# Designing a minibinder for plant Peroxin-7

Peroxin-7 is a receptor that helps bring proteins into peroxisomes, and the target here comes from green plants.

Target sequence: MPVFKTPFNGYSVKFSPFYESRLAVATSQNFGILGNGRVHVIDLSPTSPVINEIIAYDTADGVYDVAWSESHDSVLVAAIADGSIKIYDTALPPQSNPLRSFKEHAREVHGLDYNPTRRDSFLSASWDDSVKLWTLDRPASIRTFREHAYCVYSASWNPKHADVFASASGDCTGMDPRAA

The site consists of strands, including the stretch from Val164 to Gly170, and neighbouring loops, such as Arg146 to Tyr150.

Starting 72-residue binder: GRKYQPIIFKIDWDAPDLQDMPDSDLILKTIEIEFNDDGDEANTVVVGMMFDADGEYLFILASNGKIFIYPV

Folding the sequences together gives this model.
């Protein structure tokens, strides 16, 4: 059984919707309390026991989630512990990445989900109690949802209804190492 | 106890005032899940949430192995 070990703690694994053997891994040092993050992009080979890392992206803060674009086969977004969302294009040289950084959330971004039916928008879930709706072609979020009274740790589109999503919120004191 | 509040939203992509609509107008369903602070649920948290492939149910997984299933 092949194993790929990341230097930092793993928080999320997502397969590309375009390349069946390609996946991204979100990692954070020290469980996101202090330290860096890293996004790993990995190709699996059915004919090789060796797991190949195509590229990795270092971040100043932890990474809690990743999501692949559903419309651009090399693009992914990463949820950063500093409240930013970073956009990467794996087809570009490393010095051209991140392509963009959205900095609207006031606290850790913990969840991301691209719309699998419209393929042009994604959701972010943050410990700032909000969900935001985004497209990559705008400089700012389309809308902020603030109905939750507590940290939002997940937001997910309905896979069959392009206009329906669920978000999950809860008292994050046990999940947020800084909230103690 | 620890409380978790999944919400199911429905947005109108064609609404000209989507960014200005109250959240309450976009809610299809609010779900509440509470764990006890002692016993087998003392450290229990929600660890996953996902729709089924047909989008008819929302599954919520707790760290103690419970799975909650809600119709959409």

Every structure and binding effect described here is predicted, not measured. Each step makes swaps in the incumbent, the best design so far. Below, residues numbered above 100 are the target's and the rest are the binder's.

1. What follows from the loop swaps L18M and D23Y? Predicted affinity holds steady, and the starting design stays. Met18 keeps a backbone hydrogen bond to Arg143 but loses leucine's packing there. Asp23 forms a salt bridge with Arg143 and hydrogen-bonds to the Arg146 and Glu147 backbone, despite Glu147's like charge. Tyr23 instead lies against Arg143 and Glu147 and bonds to the Thr144 backbone, perhaps an even trade.

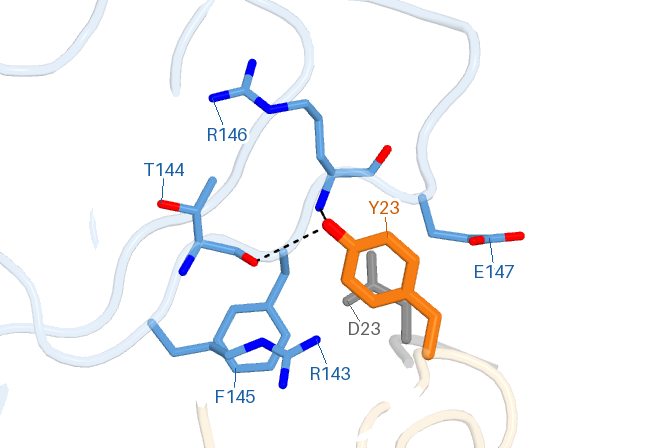
D23Y beside Arg143, Thr144 and Glu147, with the old side chain gray, the new one orange and target residues blue. Each close-up shows one of several predicted models, with close polar atoms joined by dashes; the description keeps to bonds found in a majority of the models.

2. How do I7L and F9D, both in the first strand, fare? They bring a predicted loss and are dropped. Leu7 matches isoleucine's contacts with Glu147, His148 and Ser167. Asp9 still pairs with Phe165, but gives up the phenyl ring's contact with Phe145 and puts a negative charge near Glu147, making it the likelier cause.

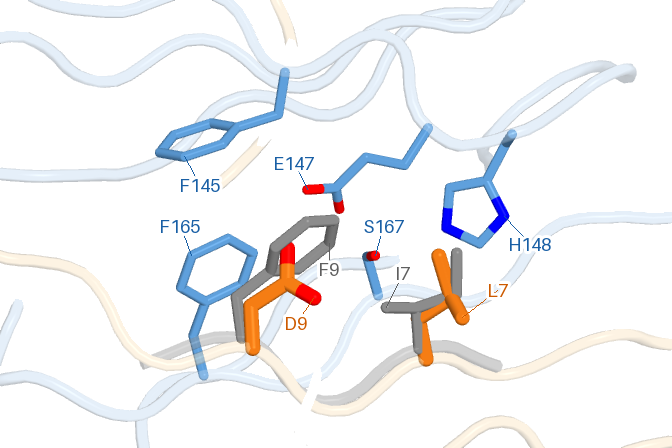
F9D and I7L with Phe145, Glu147, His148 and Phe165.

3. What about Y4F in the first strand with W13F in the following loop? Predicted binding is about the same, so neither is kept. Phe4 retains Gly170 but leaves Tyr153. Phe13 still meets Arg118, Trp157 and Asp163, without tryptophan's reach to Leu133 or its hydrogen bond to the Ala162 backbone. Those extras appear dispensable.

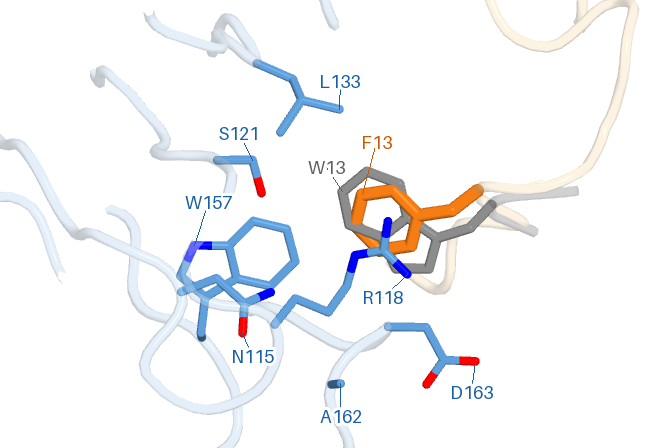
W13F among Arg118, Leu133, Trp157, Ala162 and Asp163.

4. What happens with Y4K and the loop swap P22V? Predicted affinity falls sharply, and both are discarded. Tyr4 rests on Tyr153 and Gly170, whereas Lys4 only grazes the target, and neighbouring Gln5 loses its hydrogen bonds to His148 and Ser169. Either residue at 22 just brushes Arg143. Since Phe4 is tolerated, a ring may steady this end of the strand, though removing proline could also matter.

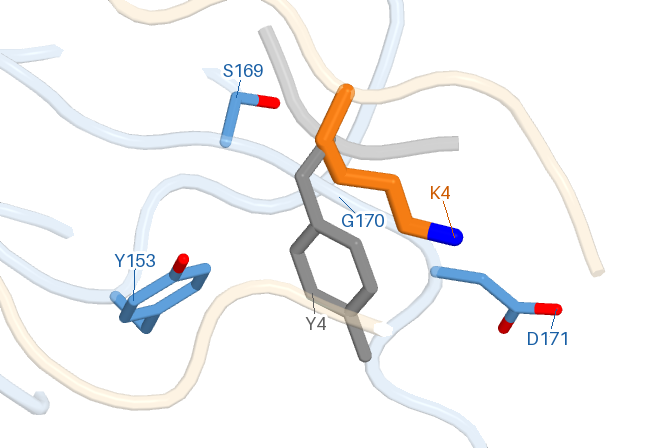
Y4K near Tyr153, Ser169 and Gly170.

5. How does the design respond to P6H in the first strand and E41D in a loop? It is predicted to bind better and becomes the incumbent. His6 settles against Ala168, which Pro6 hardly reaches, and Gln5 now packs against His148, hydrogen-bonding through its side chain instead of its backbone. Val46 loses Tyr153, and position 41 makes no lasting target contact. Replacing proline plausibly makes a better strand, but the swaps are not tested separately.

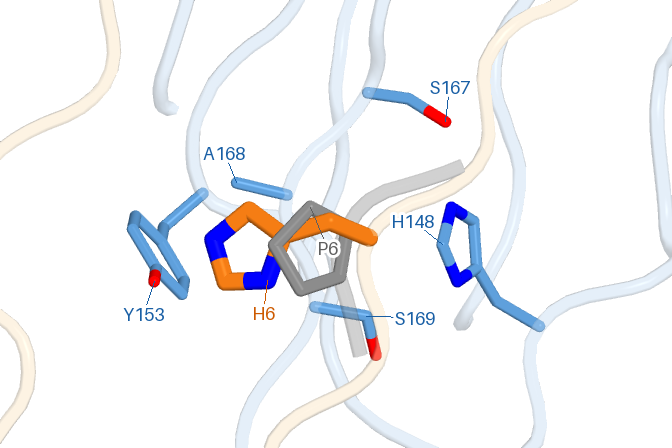
P6H with His148, Ser167, Ala168 and Ser169.

6. What do K10R in the first strand and D54S in a loop do? Predicted affinity hardly moves, and the incumbent stands. Arg10 keeps lysine's contacts with Asp163 and Val164 and forms a salt bridge with Asp163, which lysine's positive charge can also support. Position 54 stays at the fringe of Lys160.

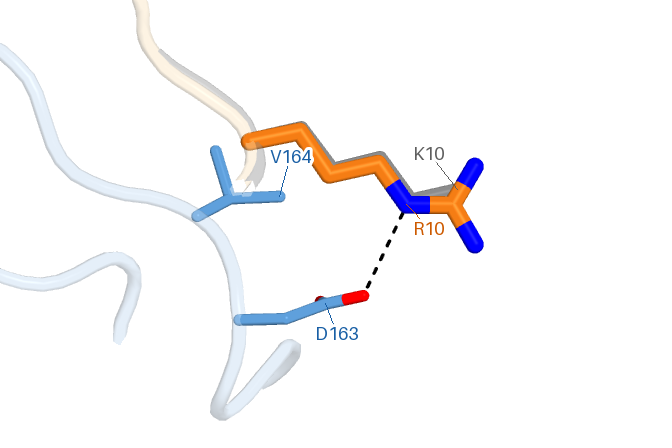
K10R beside Asp163 and Val164.

7. Where do F9Y and I11F, at and just past the first strand's end, lead? There is no clear predicted change, so they are set aside. Tyr9 reproduces phenylalanine's contacts with Phe145 and Phe165. Phe11 exchanges Phe145 for Leu133 and Phe165 while keeping Trp157 and the backbone bond to Asp163. This hydrophobic patch seems to accept several shapes.

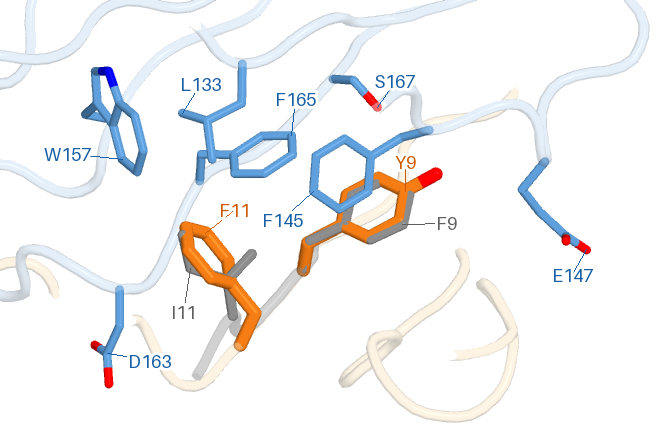
F9Y and I11F with Leu133, Phe145, Trp157, Asp163 and Phe165.

8. What comes of the loop swaps D20S and L26F? Predicted binding stays level, and neither is adopted. Position 20 only skims Arg143 either way. Phe26 covers Arg143 and Phe145 just as Leu26 does, so the larger side chain finds no new partner.

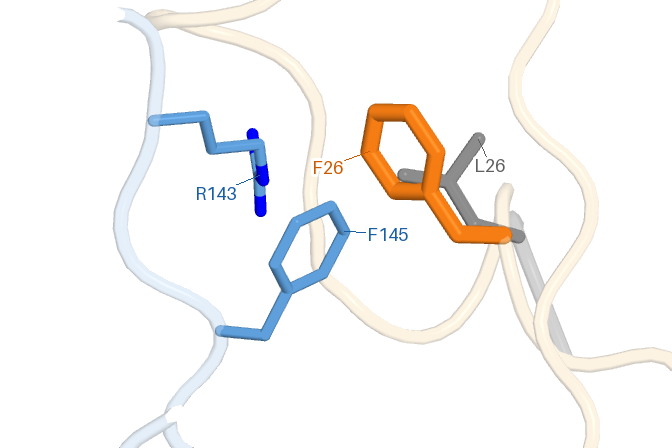
L26F beside Arg143 and Phe145.

9. What about D23W in a loop with L58F in the fourth strand? The result is a large predicted loss, and the incumbent remains. Trp23 keeps only contact with Glu147, giving up aspartate's salt bridge, hydrogen bonds and contact with Phe145. Tyr23 also lacks the bridge, but unlike tryptophan it finds a replacement hydrogen bond. Phe58 meets Ala166 as leucine does, though its bulk may contribute to the loss.

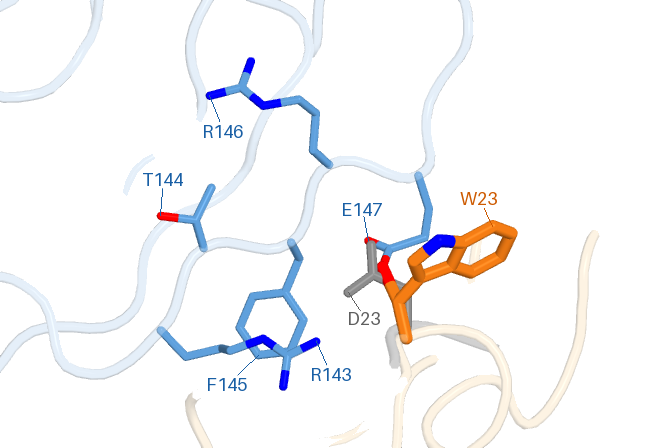
D23W near Arg143, Phe145, Arg146 and Glu147.

10. How do K10L and F51E, in the first and third strands, fare? The variant is predicted to bind far worse and is rejected. Phe51 nestles among Trp157, Asn158, Pro159, Phe165 and Ala166, whereas Glu51 keeps only Pro159 and adds a hydrogen bond to Ser156. A charge in this largely nonpolar hollow is probably costly. Leu10 also loses Val164 and cannot complement Asp163's charge.

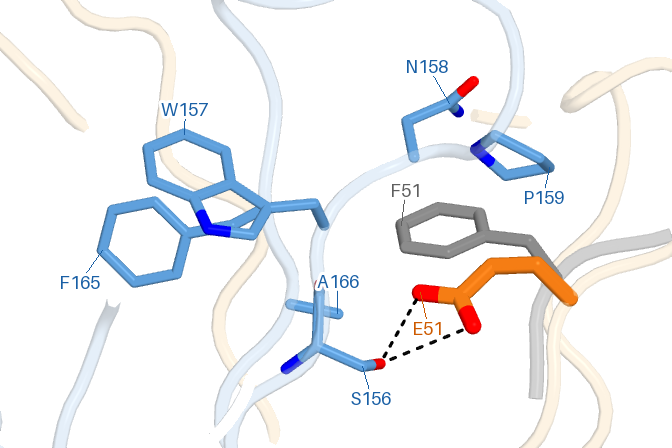
F51E among Ser156, Trp157, Pro159, Phe165 and Ala166.

11. What happens when W13F is paired with the loop swap Q19D? Predicted affinity is essentially unchanged, and the incumbent stays. Phe13 again loses Leu133 and the bond to Ala162, as in step 3, while Asp19, like glutamine, only brushes Ile142 and Arg143. Tryptophan again looks replaceable.

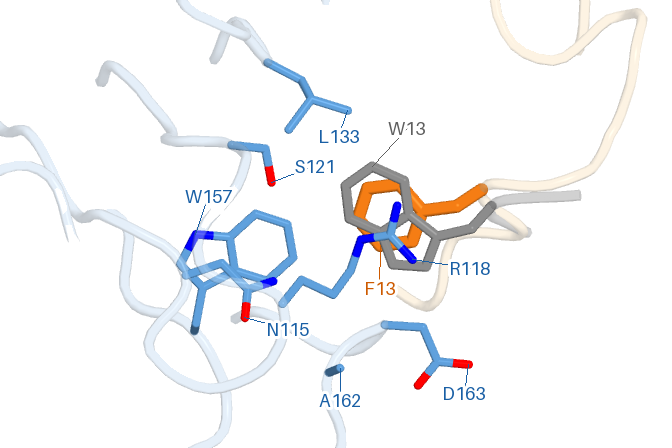
W13F with Arg118, Leu133, Trp157 and Ala162.

12. And W13N with M49S in the third strand? Predicted binding is comparable, and neither swap is carried forward. Asn13 retains only Arg118, and Ser49 all but abandons methionine's contacts along Ala166, Ser167 and Ala168. A new salt bridge from Asp14 to Arg118 and a hydrogen bond from Gln5 to the Ala149 backbone may compensate.

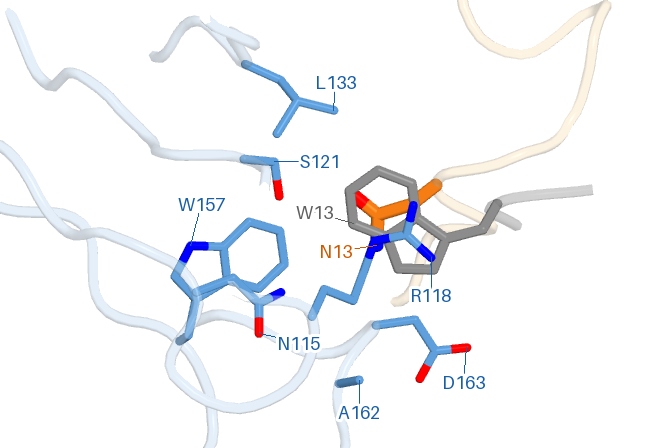
W13N near Arg118, Leu133, Trp157 and Asp163.

13. What follows from N36K in a loop and F59K in the fourth strand? Predicted affinity rises, and this variant takes over as incumbent. Neither position makes lasting contact with the target before or after, so contacts do not explain the gain. An effect on the binder's own fold or overall charge is possible.

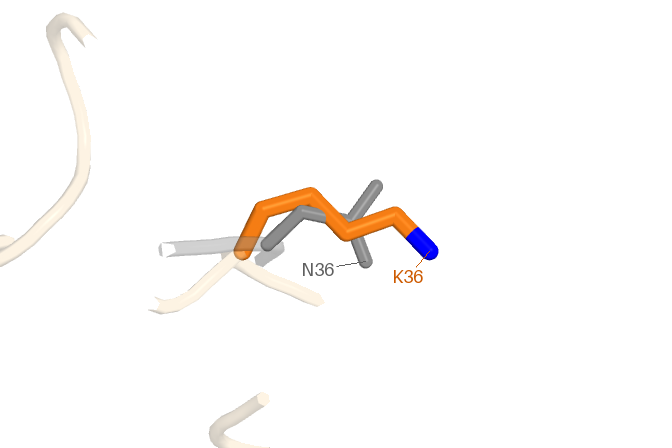
N36K, with no target residue close enough to be drawn.

14. What do I11P and M49D do together? They give a large predicted loss and are dropped. No reliable bound arrangement emerges, so any explanation is tentative. Proline lacks the amide hydrogen used in backbone pairing and may break Ile11's bond with Asp163. Aspartate puts a charge where Met49 covers the uncharged Ser154 and Ala166 to Ala168.

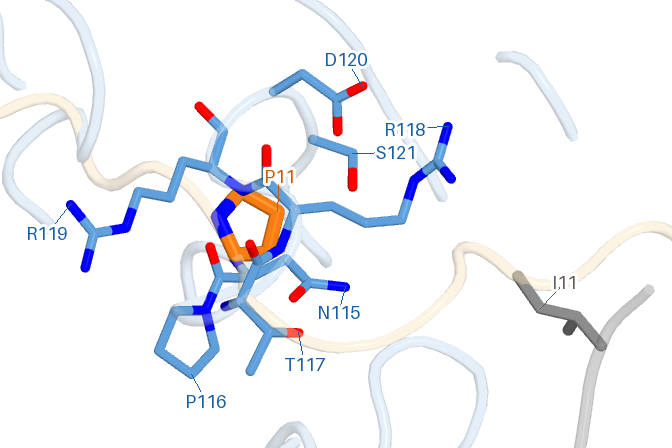
I11P laid onto the earlier design's pose, near Asn115, Arg118 and Ser121.

15. How does M49E fare with D54W? Predicted affinity decreases steeply, leaving the incumbent in place. Neither new side chain holds on to the target, the binder shifts, and Lys3 loses its backbone bond to Asp171. Since Ser49 is tolerated and both acidic variants do badly, charge at 49 may matter more than lost packing, though each comes with a second swap.

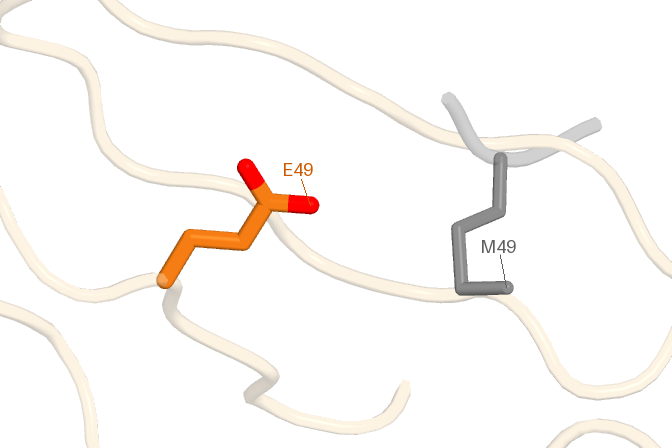
M49E with the old binder laid onto the new pose, and no target residue close enough to be drawn.

16. What comes of the loop swaps I11N and L26W? Predicted affinity falls, and both are discarded. Asn11 keeps the backbone bond to Asp163 but loses isoleucine's packing against it, Phe145 and Trp157. Trp26 touches Arg143 and Phe145, like the tolerated Phe26, although Leu18 loses its packing against Arg143. The polar side chain at 11 is the likelier cause.

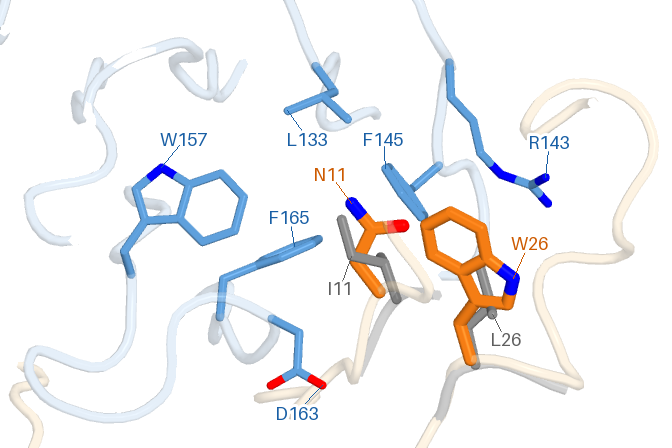
I11N and L26W with Arg143, Phe145, Trp157 and Asp163.

The best design is that of step 13, carrying P6H, N36K, E41D and F59K. It is predicted to bind far better than the start, with a confidently modelled interface.

Final sequence: GRKYQHIIFKIDWDAPDLQDMPDSDLILKTIEIEFKDDGDDANTVVVGMMFDADGEYLKILASNGKIFIYPV

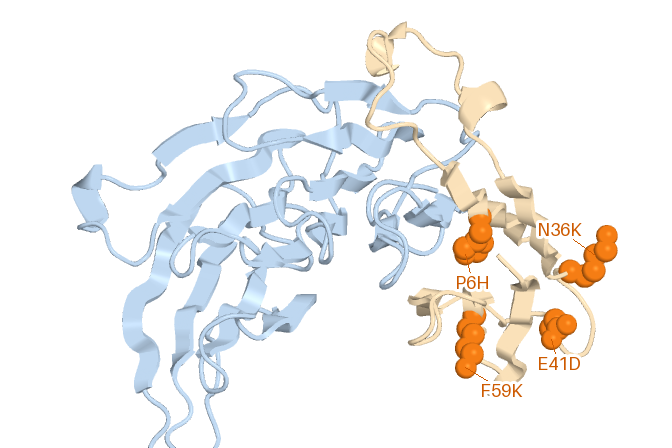
The final complex, with the target pale blue, the binder pale orange and the side chains that differ from the start as orange spheres.

The predictions favor a binder whose backbone pairs along the target from Asp163 to Asp171, through positions 3, 5, 7, 9 and 11. They favor aromatic rings at 4 and 9, a hydrophobic residue at 11 facing Trp157, and phenylalanine at 51 in the hollow by Pro159 and Phe165. Position 23 suits aspartate or tyrosine, which hydrogen-bond to the target backbone near Arg143, and 10 suits lysine or arginine beside Asp163. His6 with Asp41, and Lys36 with Lys59, are favored as pairs, while 13 tolerates smaller side chains.

Because swaps come in pairs, the warnings are inferences: avoid acidic residues at 9, 49 and 51, lysine at 4, proline or asparagine at 11, and tryptophan at 23.